# Side-chain preferences at the interface of a minibinder and a bacterial STAS domain

A glutamine projects from a helix of the target, a bacterial STAS domain-containing protein, placing its polar amide among valine, threonine, alanine and leucine side chains. This helical surface and a nearby loop form the site for an 88-residue helical minibinder. All structures and effects described here come from a structural model and are plausible predictions that no experiment has verified.

Target sequence: MTGSSIFTLVLTGDTSVKSAQDLLGRLKEAVAGQDAIALDTSEIAQADVTTVQTLLAARRKAEALGKSLTLKGPPGPKLQAVLEGAGFLNPAQPTARFWTEHI

Starting binder sequence: SSEEEKEELRRELERLRARIAAEVARVEGRDPRGATLLKTLVARIDFVVATEDEEEELRRELEKLERLFEAFLRGRDLGEIQAELQAG

Modelled complex:
Amino acid sequence: MTGSSIFTLVLTGDTSVKSAQDLLGRLKEAVAGQDAIALDTSEIAQADVTTVQTLLAARRKAEALGKSLTLKGPPGPKLQAVLEGAGFLNPAQPTARFWTEHI
Amino acid sequence: SSEEEKEELRRELERLRARIAAEVARVEGRDPRGATLLKTLVARIDFVVATEDEEEELRRELEKLERLFEAFLRGRDLGEIQAELQAG
């Protein structure tokens, strides 16, 4: 039970719709190869609602495989702004804890 | 064929996108919270079209987004619409 490492995946640059297919593919590959992944979103330069949906799609894939996908630290500032502006952080929303319960 | 069905579903998603975008333009000045929700639906369509390659997932997303847009037009609570969008 001890000694398991968490693979940190650092997300950078533009994560909006133009990059969504490539980003989702990269996340799916990481989920396939690792049992526990922590996403570092602090360096994301551009984000929109598509960024949020890409990360949630990767989370769904990890859950289907019995694997862990979490955030390393709080959402980065660009991602945080999107989450707030589109209402994703309301505690009544079904995925709100994914964004607030980070490591 | 499955490829023909997927392309038809993408065209239907694009037609829905156009309807939602027109509604954004209509309400943006007087209902900014509503416009934000509609833009979120547009962004979800763009994401689905860009990333989804399974016929059943495309159909599920199209049906959900059609329901949510109709719910908006009928005046349902914006928070409830957002929650249903996030559930998938």
């Amino acid at each position: 039970m001890t000694g398991s490492s968490i693979f940190t995946l650092v997300l950078t640059g533009d994560t909006s719709v133009k990059s969504a297919q490539d980003l989702l593919g990269r996340l799916k590959e990481a989920v396939a190869g690792q049992d526990a992944i922590a996403l570092d979103t602090s360096e994301i330069a551009q984000a929109d609602v598509t960024t949020v949906q890409t990360l949630l799609a990767a989370r769904r894939k990890a859950e289907a495989l019995g694997k862990s996908l979490t955030l390393k630290g709080p959402p980065g500032p660009k991602l945080q702004a999107v989450l707030e502006g589109a209402g994703f952080l309301n505690p009544a929303q079904p995925t709100a804890r994914f964004w607030t319960e980070h490591i | 064929s499955s490829e023909e069905e997927k392309e038809e579903l993408r065209r239907e998603l694009e037609r829905l996108r156009a309807r939602i975008a027109a509604e954004v333009a209509r309400v943006e000045g007087r209902d900014p919270r509503g416009a934000t929700l509609l833009k979120t639906l547009v962004a979800r369509i763009d994401f689905v079209v860009a990333t989804e390659d399974e016929e059943e997932e495309l159909r599920r997303e199209l049906e959900k987004l059609e329901r949510l847009f109709e719910a908006f037009l009928r005046g349902r609570d914006l928070g409830e619409i957002q929650a249903e969008l996030q559930a998938g």

The glutamine is the target's Gln53. Helix 2 of the binder lies across it, reaching from the target's Val49 to its Ala20 and Leu24, while helix 4 meets the target's Ala86 and the loop carrying Phe88 and Gln93. Each round makes one or two swaps in the binder and compares the variant with the template, meaning the best design so far.

## The middle of helix 2

Round 1 swaps Arg44 to Met. The arginine lies against the target's Gln53 and hydrogen-bonds to it, although it also sits near the like charge of the target's Arg60. The Met44 mutant looks like a step backward in the prediction. It has no reliable placement on the target, so its contacts cannot be read. Methionine is long and uncharged but lacks a side-chain hydrogen-bond donor, which suggests that the polar contact is worth more than relief from the repulsion.

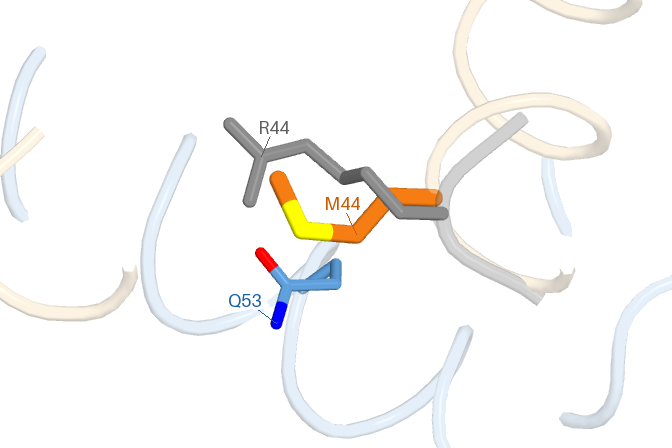
Arg44 to Met beside the target's Gln53, with the old side chain in gray, the new one in orange and the target in blue. Each close-up shows one of several predicted models, with close polar atoms joined by dashes; the description keeps to bonds found in a majority of the models.

Round 2 swaps Arg44 to Val, putting a short, branched residue in place of the same partner of the target's Gln53. In this variant, binding is predicted to be weaker than in the template. The modelled arrangement is again uncertain. Valine has neither the reach nor the polar tip of arginine and is less suited to a helix, any of which could contribute.

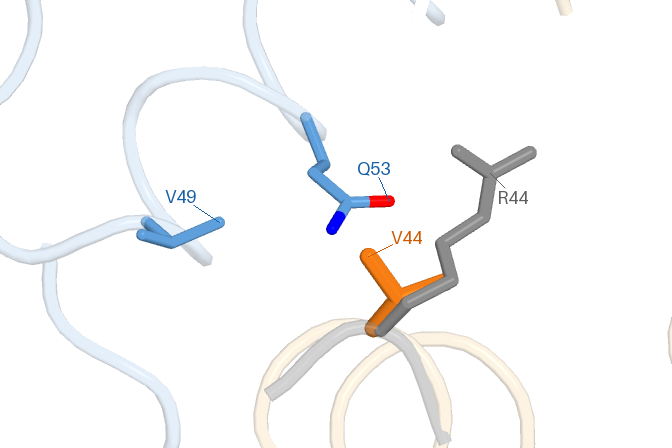
Arg44 to Val, with the variant laid onto the earlier design's pose, near the target's Val49 and Gln53.

Round 3 combines Thr40 to Lys with Arg44 to Ser. The threonine rests on the target's Val49, one helical turn from the arginine's contact with the target's Gln53. Relative to the template, the pair is predicted to strongly disfavor complex formation, and no dependable docking emerges. Serine is probably too short to replace arginine, and lysine may bring charge into a largely nonpolar spot, but their effects cannot be separated.

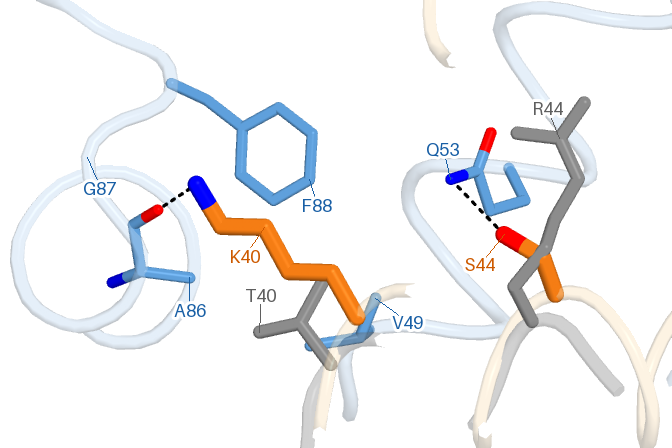
Thr40 to Lys and Arg44 to Ser, with the target's Val49, Gln53, Ala86 and Phe88.

Round 4 pairs Phe47 to Leu with Ala87 to Gly. The phenylalanine covers the target's Gln53, Thr54 and Ala57, while the alanine, at the end of helix 4, only grazes the target's Pro94. The double mutant looks like a setback in the model, which leaves its position unresolved. Leucine offers less surface than the ring, and glycine may loosen the helix end, so either swap could be responsible.

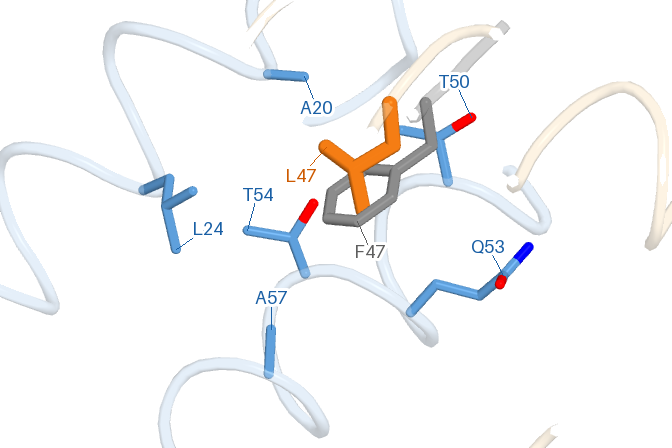
Phe47 to Leu, with the target's Thr50, Gln53, Thr54 and Ala57 among the residues drawn.

Round 5 swaps Phe47 to Asn alone, replacing the ring over the target's Gln53, Thr54 and Ala57 with a small amide. Computed binding is weaker than in the template, and the variant has no well-defined pose. A likely reason is that this patch needs broad, mostly nonpolar cover, which asparagine cannot supply. The starting design remains the template.

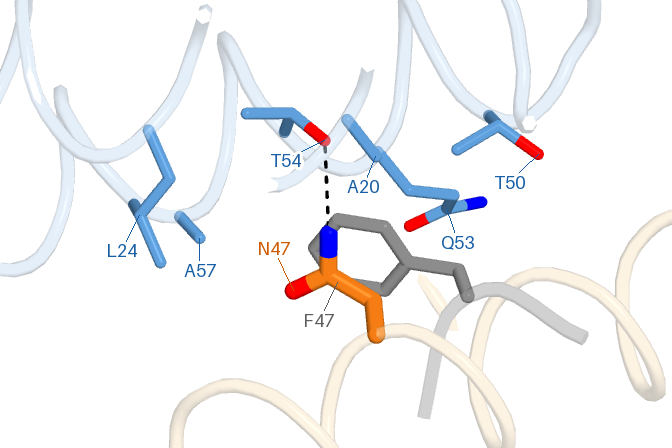
Phe47 to Asn, facing the target's Ala20, Leu24, Thr50, Gln53, Thr54 and Ala57.

Round 6 swaps Ala43 to Ser, adding a hydroxyl to a small residue that sits against the target's Val49. Relative to the template, the swap seems to favor complex formation in the model, and it is carried forward. Serine keeps the same contact, so the contacts at this stage do not explain the gain. In later templates it also hydrogen-bonds to the backbone of the target's Thr50, which hints that a small polar group suits this spot.

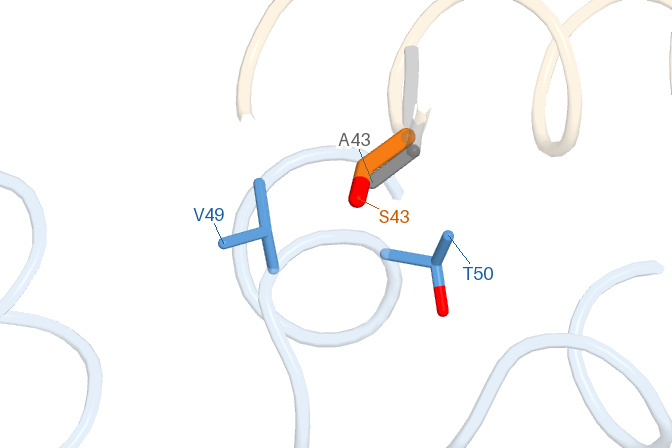
Ala43 to Ser next to the target's Val49 and Thr50.

## The margins of the helix 2 contact

Round 7 swaps Thr51 to His. Near the end of helix 2, the threonine fits against the target's Ala20, Gln21 and Leu24. The His51 mutant looks like a large step backward in the prediction, and the model cannot seat it with any certainty. The imidazole ring may be too bulky for a place where a compact side chain already meets the target helix.

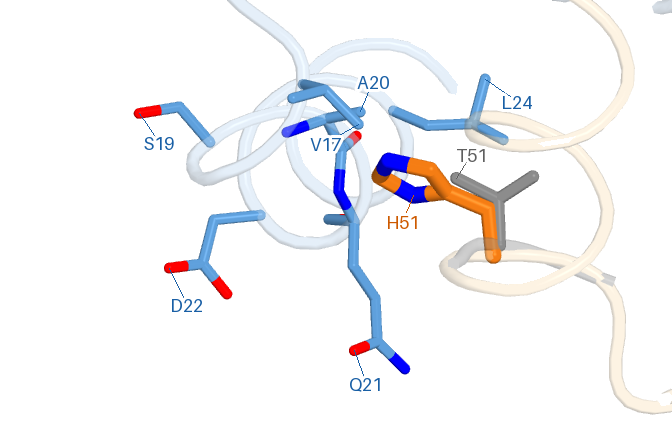
Thr51 to His, with the variant superimposed on the earlier design's pose, near the target's Val17, Ala20, Gln21 and Leu24.

Round 8 swaps Glu55 to Val in helix 3, where the glutamate makes no lasting contact with the target. In this variant, predicted binding is about as strong as in the template, and the swap is not kept. Valine makes no steady contact either, which probably explains why such a marked change in chemistry matters so little.

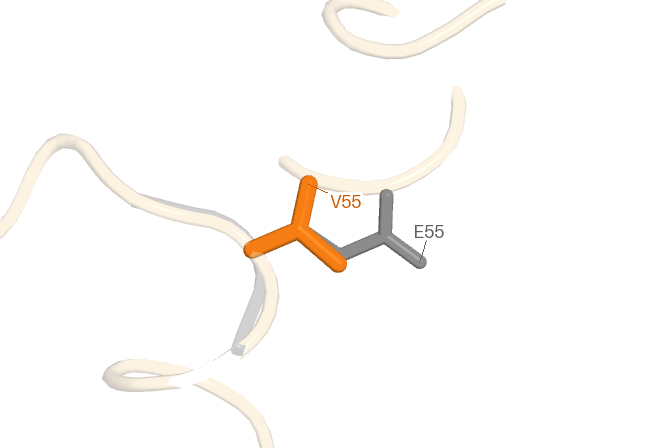
Glu55 to Val, with no target residue close enough to be drawn.

Round 9 swaps Asp46 to Asn at a position that only brushes the target's Val17. Relative to the template, the swap is predicted to disfavor complex formation sharply. No trustworthy pose results, and the light original contact does not account for so large a loss. Because the two side chains are nearly the same size, the carboxylate may matter, either through its charge or through interactions within the binder.

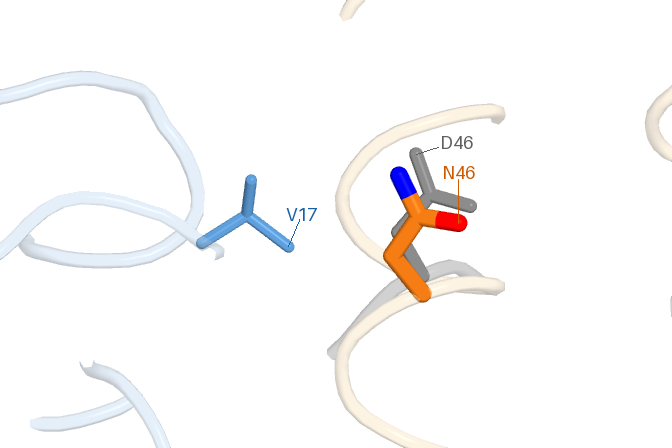
Asp46 to Asn beside the target's Val17.

Round 10 swaps Thr40 to Val. In the current template, the threonine lightly touches the target's Val49, Gln53, Ala86 and Phe88. The Val40 mutant looks like an improvement in the model and becomes the template, with Ser43 retained. Valine makes the same glancing contacts. It preserves the branched shape while exchanging a hydroxyl for a methyl group, which plausibly suits these mostly nonpolar neighbors better.

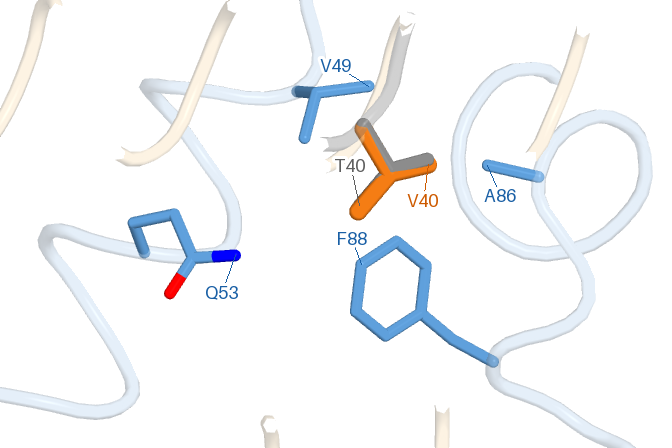
Thr40 to Val among the target's Val49, Gln53, Ala86 and Phe88.

## Around the target's Gln93 and Gln53

Round 11 swaps Gln86 to Ser on helix 4. The glutamine lies on the target's Phe88 and Pro94 and hydrogen-bonds to its Gln93 and Thr95. In the Ser86 variant, modelled binding is about as strong as in the template, which stays unchanged. Serine only skims those loop residues. The glutamine's hydrogen bonds therefore seem to add little, perhaps because water can replace them at the rim of the interface.

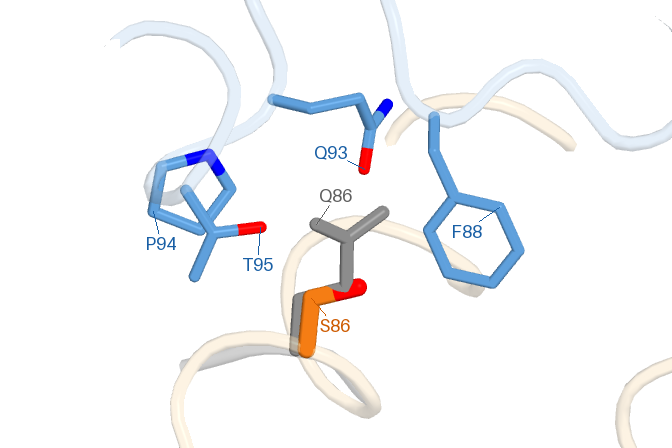
Gln86 to Ser against the target's Phe88, Gln93, Pro94 and Thr95.

Round 12 swaps Arg44 to Leu, at a position still hydrogen-bonded to the target's Gln53 and close to its Arg60. Relative to the template, leucine is predicted to strongly disfavor complex formation. It stays against the target's Gln53 but loses the hydrogen bond. Elsewhere, the target's Gln93 gains packing from the binder's Gln86 and loses its backbone hydrogen bond with the binder's Gly79. Methionine, valine and leucine all rank below arginine, suggesting that nonpolar contact alone is not enough here.

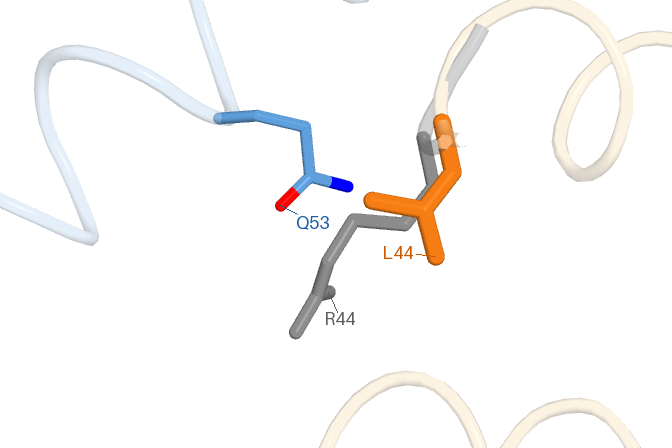
Arg44 to Leu beside the target's Gln53.

Round 13 swaps Gln82 to Arg. The glutamine hydrogen-bonds to the backbone of the target's Ala86 and leans on its Gln93. The Arg82 mutant looks like a wash in the prediction and is not adopted. Arginine preserves both interactions and also reaches the target's Gly87, while the binder's Thr36 settles onto the target's Ala86. However, the binder's Gly79 and Ala83 lose their backbone hydrogen bonds to the target's Gln93, so gains and losses may cancel.

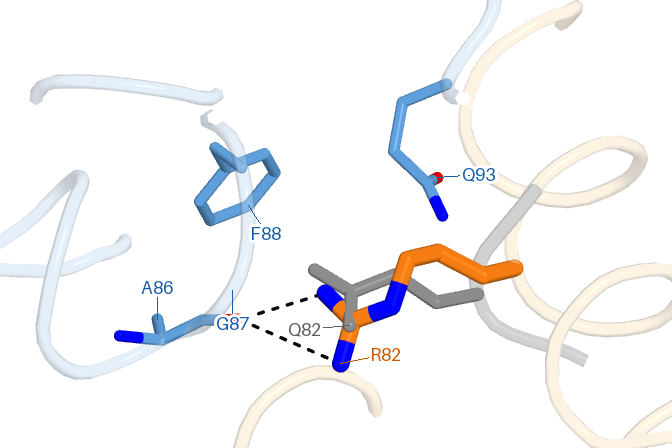
Gln82 to Arg with the target's Ala86, Gly87, Phe88 and Gln93.

Round 14 swaps Phe47 to Trp. The phenylalanine now spans the target's Thr50, Gln53, Thr54 and Ala57. In the Trp47 variant, binding is predicted to be stronger than in the template, and the swap is carried forward. Tryptophan covers the same residues and adds a hydrogen bond to the target's Thr54. Its broad ring and indole NH appear well matched to a threonine-lined surface, which presents both methyl and hydroxyl groups.

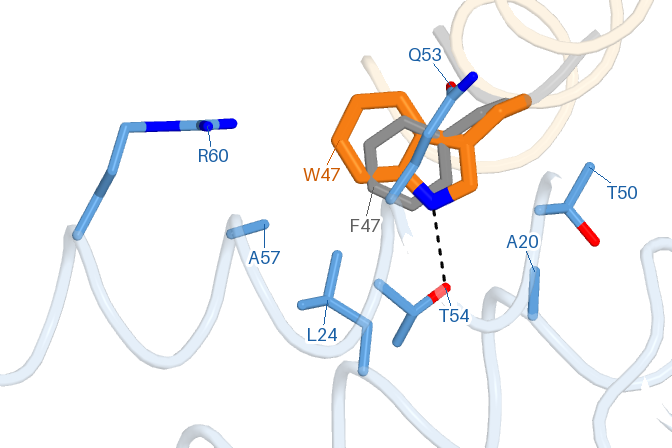
Phe47 to Trp over the target's Thr50, Gln53, Thr54 and Ala57, with its Ala20, Leu24 and Arg60 also drawn.

## Helix 4 and the target loop

Round 15 combines Leu78 to Pro with Gly79 to Thr. The leucine has no persistent target contact, while the glycine makes a backbone hydrogen bond to the target's Gln93. Relative to the template, the pair seems to favor complex formation in the model, and both swaps are kept. Proline likewise stays off the target and threonine retains the backbone bond, so the contacts offer no explanation. Both new residues restrict the backbone and may help hold this part of helix 4 in position, but neither can be credited alone.

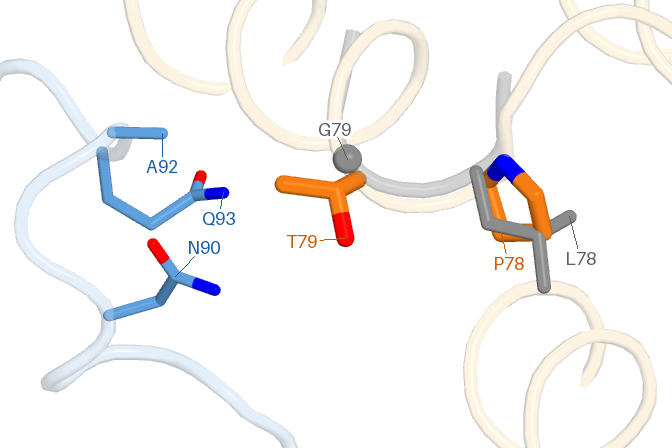
Leu78 to Pro and Gly79 to Thr near the target's Asn90, Ala92 and Gln93.

Round 16 swaps Gln82 to Ile, replacing the side chain that bonds to the backbone of the target's Ala86 and rests on its Gln93. The Ile82 mutant looks like a major setback in the prediction. Isoleucine still touches that glutamine but cannot make the hydrogen bond, and the binder's Ser43 also loses its bond to the backbone of the target's Thr50. A polar tip at position 82 may thus help to seat the whole binder.

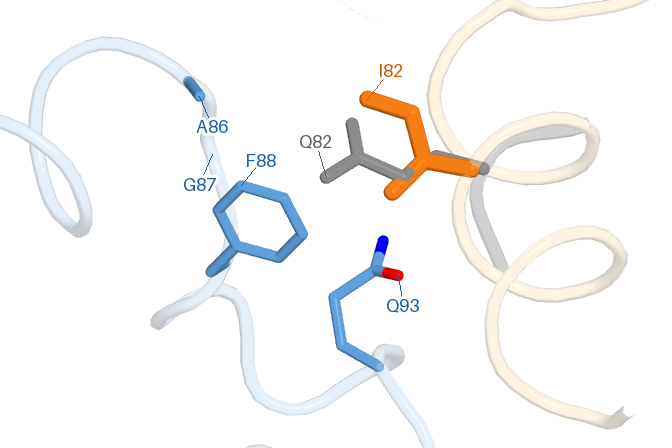
Gln82 to Ile facing the target's Ala86, Gly87, Phe88 and Gln93.

Round 17 pairs Trp47 to Leu with Gln82 to Arg. The tryptophan covers the target's Thr50, Gln53, Thr54 and Ala57, and the glutamine links the target's Ala86 and Gln93. In this variant, computed binding is far weaker than in the template. Leucine reaches only the target's Thr50 and Gln53, giving up the rest of the patch and the ring's hydrogen bond. Arginine keeps the bond to the target's Ala86 but does not pack against its Gln93, which also loses the backbone bond from the binder's Thr79. Since Arg82 alone is about neutral in round 13, the missing ring is the likelier cause, although that comparison uses an earlier template.

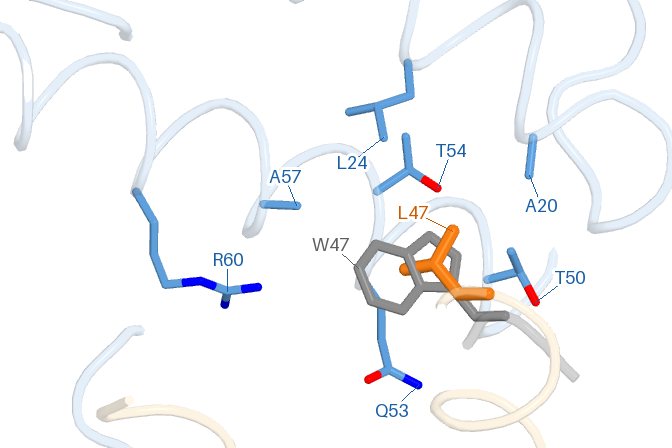
Trp47 to Leu, with the target's Thr50, Gln53, Thr54 and Ala57 among the residues drawn.

Round 18 combines Asp46 to Asn with Ala83 to Leu. The aspartate grazes the target's Val17, and the alanine makes a backbone hydrogen bond to the target's Gln93. Relative to the template, the pair is expected to disfavor complex formation heavily. Asparagine lightly contacts the target's Val17 and Thr50, while leucine trades the backbone bond for packing against the target's Ala92 and Gln93. That glutamine also loses its hydrogen bond with the binder's Thr79 and its packing with the binder's Gln82. Leucine may crowd the loop, but Asn46 alone gives a large loss in round 9, so the cost of Leu83 is uncertain.

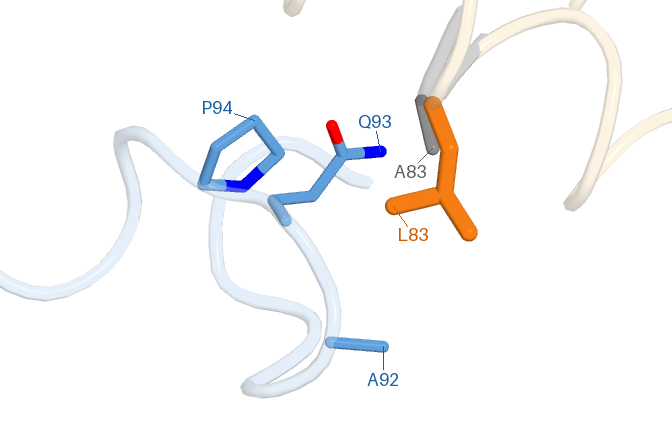
Ala83 to Leu beside the target's Ala92, Gln93 and Pro94.

Round 19 swaps Gln82 to Lys, again at the residue linking the target's Ala86 backbone and its Gln93. The Lys82 mutant looks like a step backward in the model and is not kept. Lysine retains both interactions, so the contacts leave the loss unexplained. Positive charge alone is an unlikely cause, given that arginine is tolerated in round 13. The flat polar ends of glutamine and arginine may fit here better than an ammonium group.

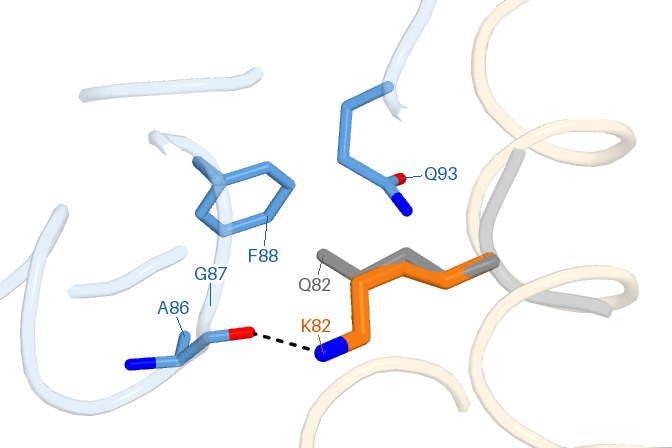
Gln82 to Lys near the target's Ala86, Gly87, Phe88 and Gln93.

## The interface as a whole

The best design of the series is the template from round 15, which is predicted to rank far above the start. It carries Thr40 to Val, Ala43 to Ser, Phe47 to Trp, Leu78 to Pro and Gly79 to Thr, and its interface is modelled with confidence.

Final binder sequence: SSEEEKEELRRELERLRARIAAEVARVEGRDPRGATLLKVLVSRIDWVVATEDEEEELRRELEKLERLFEAFLRGRDPTEIQAELQAG

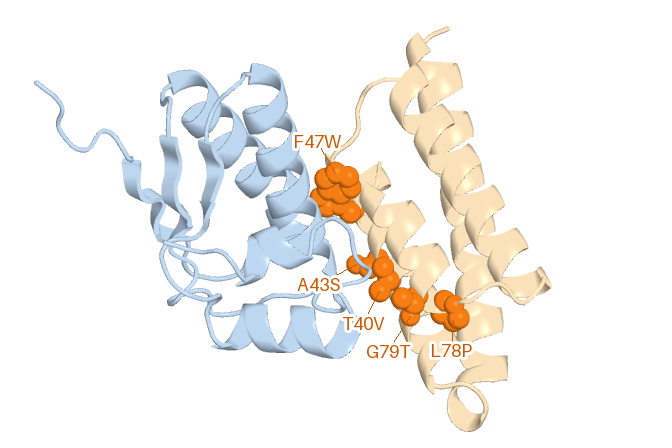
The whole final complex, with the target in pale blue, the binder in pale orange and the side chains that differ from the start as orange spheres.

On binder helix 2, the predictions favor a large aromatic residue at position 47, with tryptophan the best of those tried, covering the target helix and hydrogen-bonding to its Thr54. They favor arginine at 44 as a polar partner for the target's Gln53, despite the like charge nearby. Compact residues suit the surrounding positions: valine at 40, serine at 43 and threonine at 51. Aspartate is preferred to asparagine at 46, although it scarcely meets the target.

On binder helix 4, the predictions favor glutamine at 82, reaching the backbone of the target's Ala86, with arginine about equal in an earlier template. They also favor Pro78 together with Thr79, in an arrangement that keeps backbone hydrogen bonds from positions 79 and 83 to the target's Gln93. Binder position 86 tolerates serine, and position 55, away from the interface, tolerates valine. The choices to avoid, on these predictions, are nonpolar residues at 44, smaller nonaromatic ones at 47, histidine at 51, asparagine at 46, and isoleucine or lysine at 82.